# Design review: a minibinder against a RelE/ParE family protein

The starting design is a 78-residue minibinder that lays two helices and their connecting loop against a *Capnocytophaga* plasmid stabilization system protein of the RelE/ParE family.

Target: MGAKDDELRIVWMPKAQIQYLDALLFWMKKTFSRSYSDKIETEVEKIANLLKQTPRIGQKVYDIENTTEELRRVIVLHNFSIYYKIIEDKKEIRFIVFWDNRNDPDELDLN

Starting design: QKEIDKFLKKAIKILKDIIKQIEESEEGFSEYPDYANFDFGDKLDDLDDFADQVKNKELREEFFKARNELIDVALEKQ

This is the structural model for those sequences.
Amino acid sequence: MGAKDDELRIVWMPKAQIQYLDALLFWMKKTFSRSYSDKIETEVEKIANLLKQTPRIGQKVYDIENTTEELRRVIVLHNFSIYYKIIEDKKEIRFIVFWDNRNDPDELDLN
Amino acid sequence: QKEIDKFLKKAIKILKDIIKQIEESEEGFSEYPDYANFDFGDKLDDLDDFADQVKNKELREEFFKARNELIDVALEKQ
């Protein structure tokens, strides 16, 4: 696993980036502190770094309608999910959705 | 305060990164279908309200400049 590994790079899709910002803002406002939002940021960075080296550690998602590419999910801090695709030919891991698992599941749009 | 300013700086950076991604991607909308279905205006309301309350005038102005530019480039690519 040394420096010679051909690491995939993390690319945040715009929807996932906005969802991530919204989550950070929501929890900063709810707790009147950046303490929990900083913890979310730290754990997201740890997961992102892990995925660069071990991209298939996330659970496969079997939403057949949009699965021409491999779609996976990891859990962050019990309450958040990152849905991502692995794009091998571009050496990318694309974060497509950042989701607070307490939100209405009918609002989750993976397409 | 410093923590509030730090969050707004992060938000500004993220908005600018999204703008760059949209501007550079002719095929990005077809490759990233969430652009076509994502209403940035509605999703930015909470950030707008937060930024409007930030005391640091320079950061507040920088946020709204980036926020408005994001809306403009997103609409142009539709």

Binder F7 in helix 1, with L47 and F50 in helix 2, covers a hydrophobic helical patch made of target L21, L24, L25 and M28. The binder's loop rests its aromatic side chains around target M13, P14 and K15. All structures and outcomes here come from computation, with none measured in an assay.

## 1. F7I and Y32Q

Carrying F7I and Y32Q, the binder forms a weaker predicted interaction than the starting design, which remains the current lead. Binder F7 spans the hydrophobic patch, and Y32 lies against target M13 and R94. Losing either ring could cost packing, but the variant cannot be placed reliably.

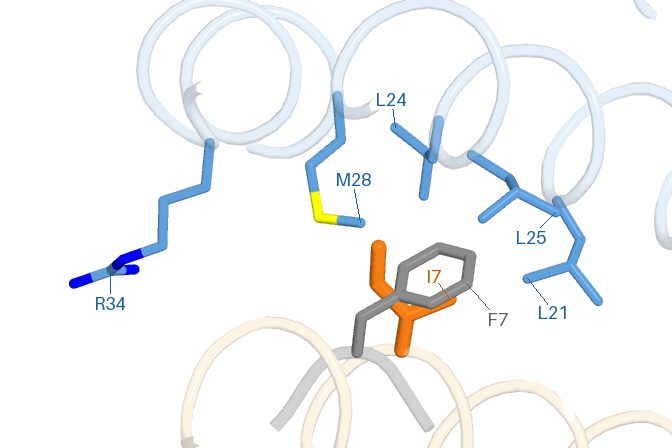
F7I, with the old side chain gray, the new one orange, and target L21, L24, L25, M28 and R34 blue. In every panel, a dashed line is a polar contact in that particular model; the description keeps to bonds found in a majority of the models.

## 2. Y32R and D34Q

The Y32R/D34Q variant shows essentially unchanged predicted binding and is not kept. In the binder's loop, R32 loses the tyrosine's contacts, while Q34 leaves target K15 and only grazes K85 and N111. Both original residues seem dispensable, though a new salt bridge from binder E3 to target R34 may compensate.

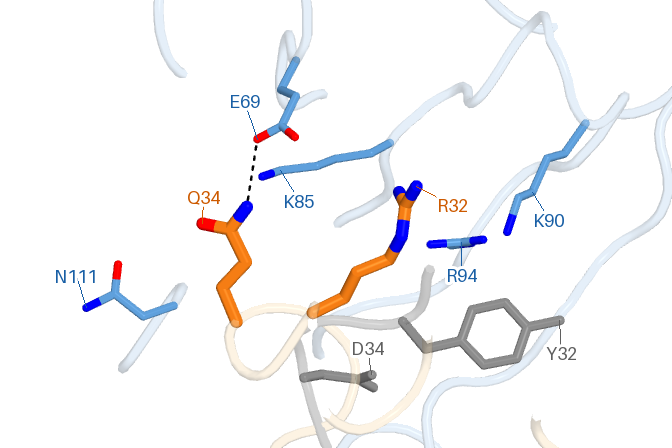
Y32R and D34Q near target K85, R94 and N111, with the old binder laid onto the new pose.

## 3. F7P and Y35F

With F7P and Y35F, the binder is predicted to bind less tightly. Proline removes the ring from the hydrophobic patch, while Y35F strips a hydroxyl from the loop residue beside target P14. No dependable pose shows which matters more.

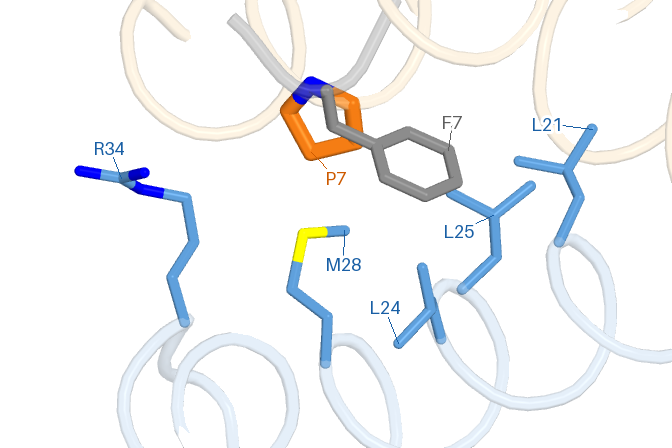
F7P beside target L21, L24, L25 and M28.

## 4. D46F and L47Y

D46F and L47Y render the binder far less potent in predicted binding. In the current lead's helix 2, D46 brushes target L25 and L47 rests on target L21. Two bulky rings may crowd this face, although their placement is uncertain.

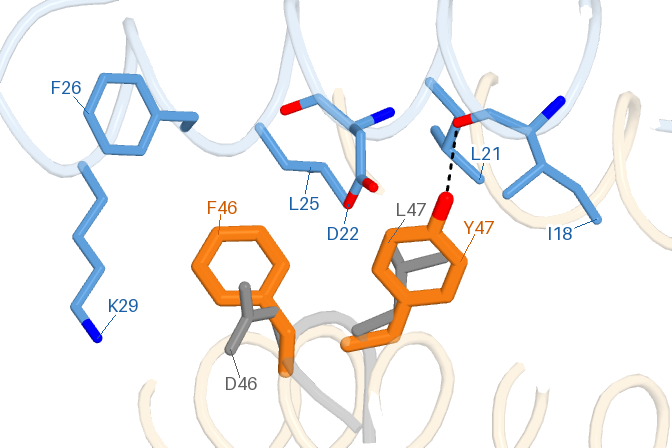
D46F and L47Y near target I18, L21, D22 and L25.

## 5. F7I and Y35F

Carrying F7I and Y35F, the binder forms a much weaker predicted interaction than the current lead, with no trustworthy pose. The loss exceeds that of design 1, which shares F7I, suggesting that Y35F is harder to tolerate than Y32Q.

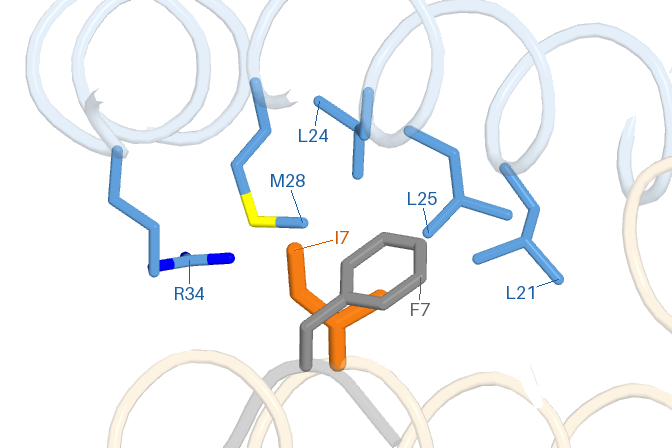
F7I with target L21, L24, L25 and M28.

## 6. I18V and L47V

The I18V/L47V variant shows reduced predicted binding. In the current lead, binder I18 meets target P14, Q17 and I18, while binder L47 meets target L21. Valine at position 47 may fall short of that leucine, but the modelled complex is too uncertain to confirm this.

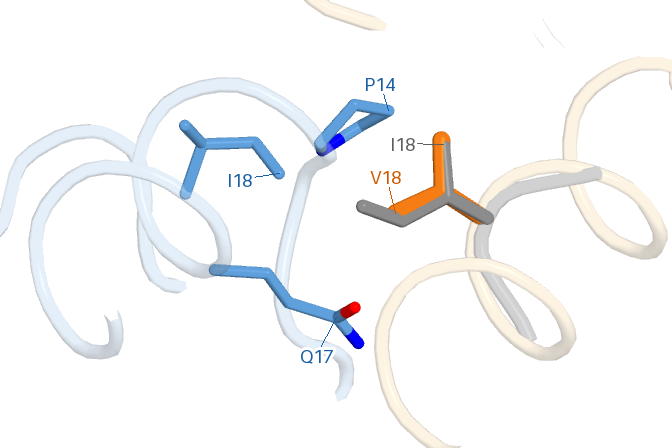
Binder I18V beside target P14, Q17 and I18.

## 7. D46R and V54I

With D46R and V54I, the binder is predicted to bind far more tightly and becomes the current lead. Binder R46 trades a glancing contact with target L25 for a salt bridge to target D22. Position 54 makes no lasting contact before or after, so the charge reversal is the likelier cause. Binder K10 also gains a salt bridge to target E41.

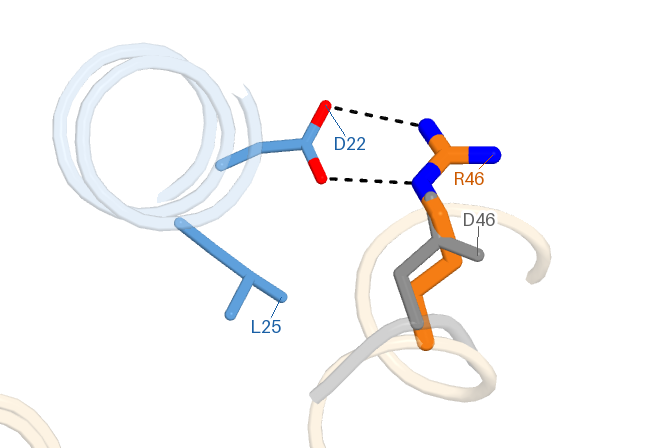
D46R beside target D22 and L25.

## 8. A11G and D17N

A11G and D17N leave the binder much less potent in predicted binding. Binder N17 keeps the hydrogen bond to target Q17, but G11 hardly reaches target L21, where alanine sat, and the pose moves. Glycine may both thin the packing and loosen helix 1.

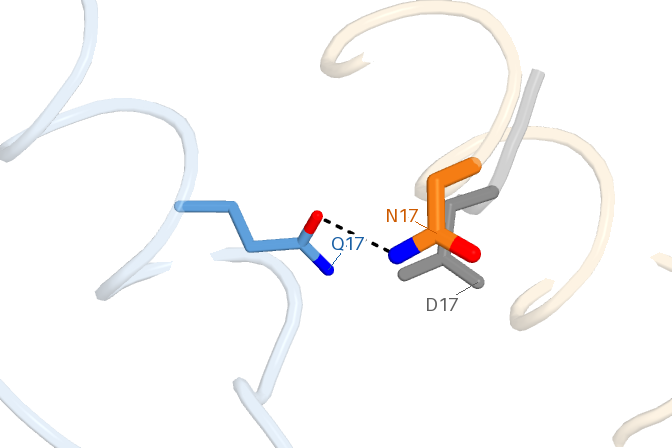
Binder D17N beside target Q17.

## 9. Q1N and I18A

Carrying Q1N and I18A, the binder forms a far stronger predicted interaction and takes over as the current lead. Binder position 1 stays free of steady contact, while A18 keeps target Q17 and releases P14 and I18. The binder resettles, bringing its I14 against target Y20 and its K10 into a salt bridge with target D38. The smaller side chain plausibly permits this seating.

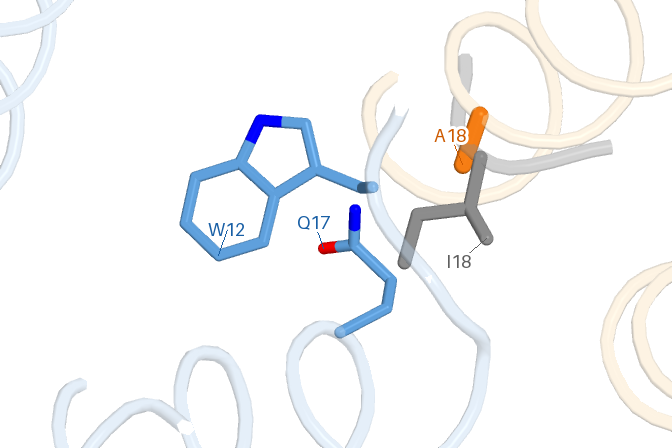
I18A near target W12 and Q17, with the old binder laid onto the new pose.

## 10. R46F and L70R

The R46F/L70R variant shows sharply reduced predicted binding and cannot be positioned with confidence. R46F removes the charge paired with target D22, and L70R puts a charge where helix 3 meets target P14 and Q17. Either could be responsible.

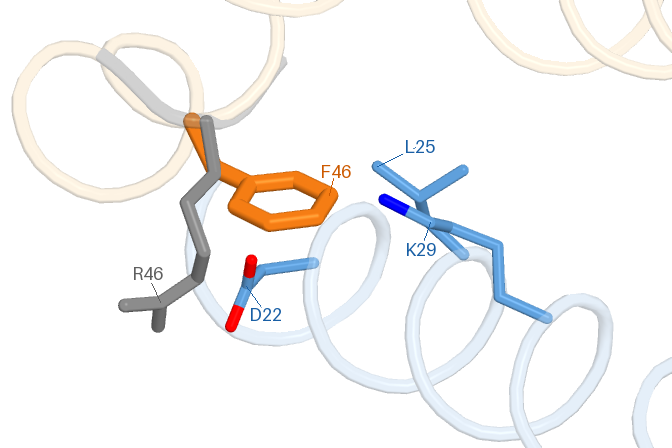
R46F near target D22, L25 and K29, with the variant laid onto the earlier design's pose.

## 11. I14R and E24D

With I14R and E24D, the binder is expected to bind far less tightly. In a shifted pose, binder R14 hydrogen-bonds to target Q17 but gives up isoleucine's contact with target L21. The shorter D24 loses the salt bridge to target R9. The new hydrogen bond apparently cannot repay these losses.

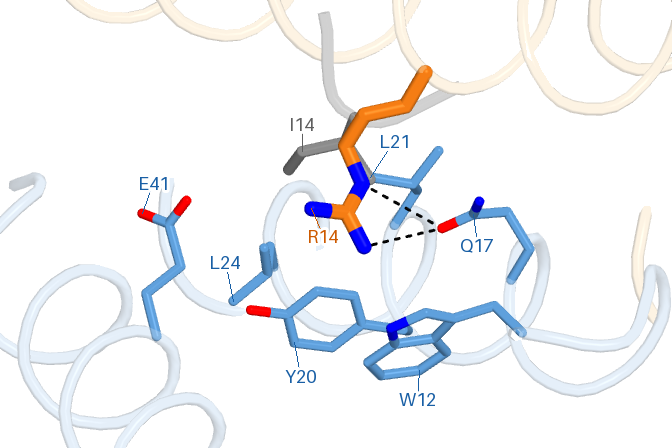
I14R among target Q17, Y20 and L21.

## 12. S25R and N37V

S25R and N37V render the binder far less potent in modelled binding, and it shifts position. Binder R25 turns a hydrogen bond with target E92 into a salt bridge, but nearby target K90 and R94 may repel it. Binder V37 also loses the hydrogen bond to target D109.

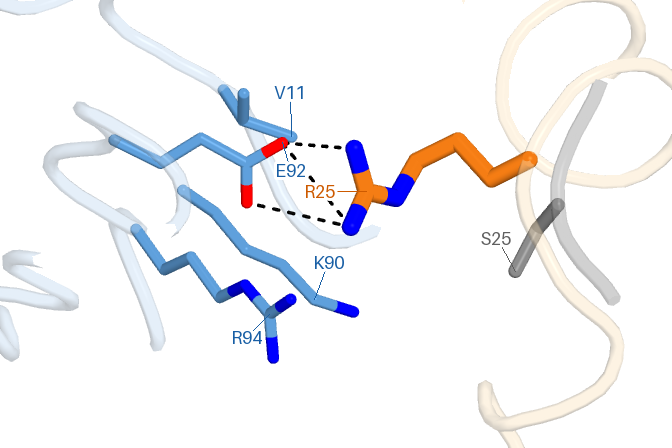
S25R near target K90, E92 and R94, with the old binder laid onto the new pose.

## 13. G28R and D39H

Carrying G28R and D39H in its loop, the binder forms a far weaker predicted interaction than the current lead. Where glycine made little contact, R28 pairs with target E92 but approaches target R9 and R94, again suggesting repulsion. Binder H39 exchanges target Q19 and W99 for K15 and D109 as the pose changes.

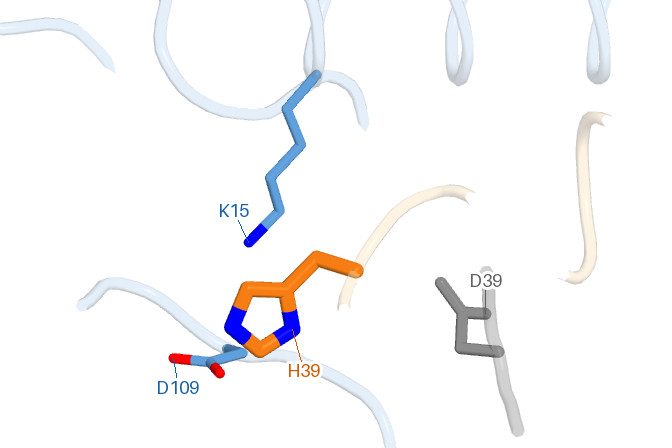
D39H near target K15 and D109, with the old binder laid onto the new pose.

## 14. F29Y and Y35F

The F29Y/Y35F variant shows greatly reduced predicted binding. Binder F29 nestles against target M13 and R94, whereas Y29 disengages, perhaps because its hydroxyl fits poorly. F35 still touches target P14, but the binder moves and its Q21 loses a hydrogen bond to the backbone of target W12.

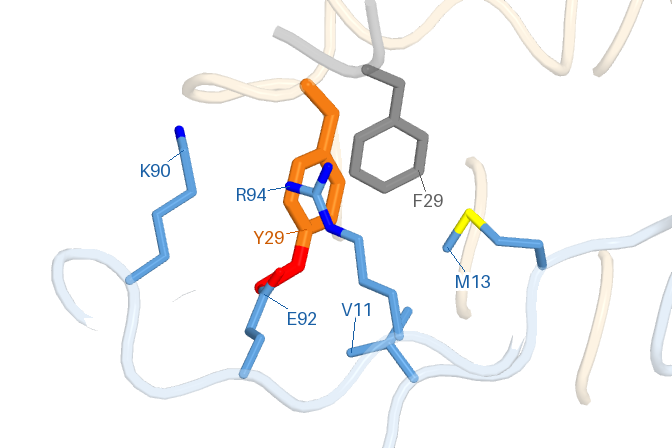
F29Y near target V11, M13 and R94.

## 15. F7M and K43Y

With F7M and K43Y, the binder is computed to bind much less tightly. Binder M7 holds target L24 and M28 but loses L25 in an altered pose. Binder Y43 gains a hydrogen bond to target Q19 yet removes a positive charge beside target D22. The lost ring, the lost charge or both may account for the drop.

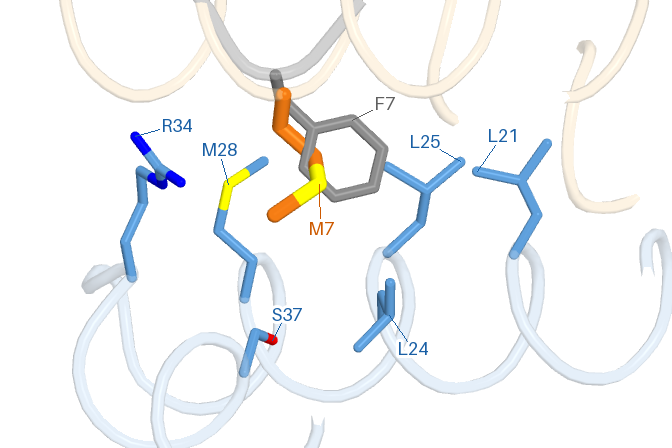
F7M beside target L21, L24, L25 and M28.

## 16. I4D and K43R

I4D and K43R render the binder more potent in predicted binding, and both are kept. Binder D4 forms a salt bridge with target K29, where isoleucine had no stable contact. Binder R43 retains lysine's packing against target Q19 and D22 and adds a salt bridge to D22. Either charge pair may contribute.

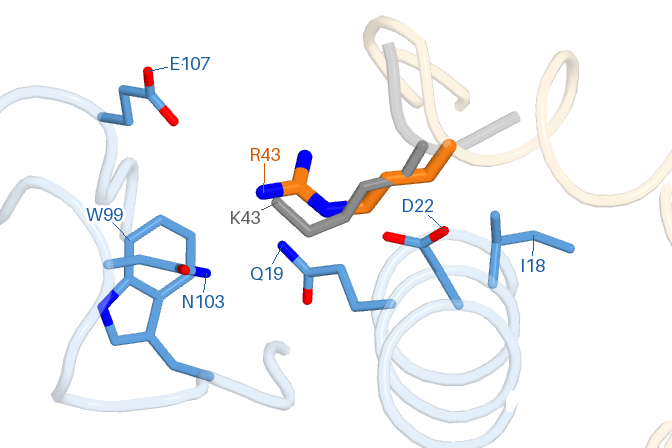
K43R near target I18, Q19 and D22.

## The resulting binder

Design 16 is the best overall, with far stronger predicted binding than the start. It carries Q1N, I4D, I18A, K43R, D46R and V54I.

Final design: NKEDDKFLKKAIKILKDAIKQIEESEEGFSEYPDYANFDFGDRLDRLDDFADQIKNKELREEFFKARNELIDVALEKQ

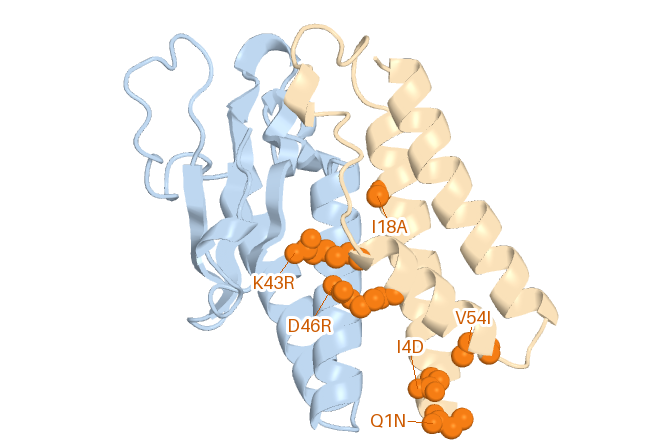
The final complex, with the target pale blue, the binder pale orange and side chains that differ from the start as orange spheres.

## What this target wants

Because the mutations come in pairs, preferences at single positions are inferences. The predictions favor hydrophobic cover for target L21, L24, L25 and M28, supplied by binder F7, I14, L47 and F50, along with a small residue at position 18. In the binder's loop, they favor keeping F29 and Y35, which end up against target M13 and R94.

Around this core they favor complementary charges: binder arginines at 43 and 46 for target D22, aspartate at 4 for target K29, and lysine at 10 for target D38 and E41. They argue against replacing binder F7 or L47, putting glycine at 11, charging the packed positions 14 and 70, or reaching for target E92 with an arginine that must sit among its basic neighbors.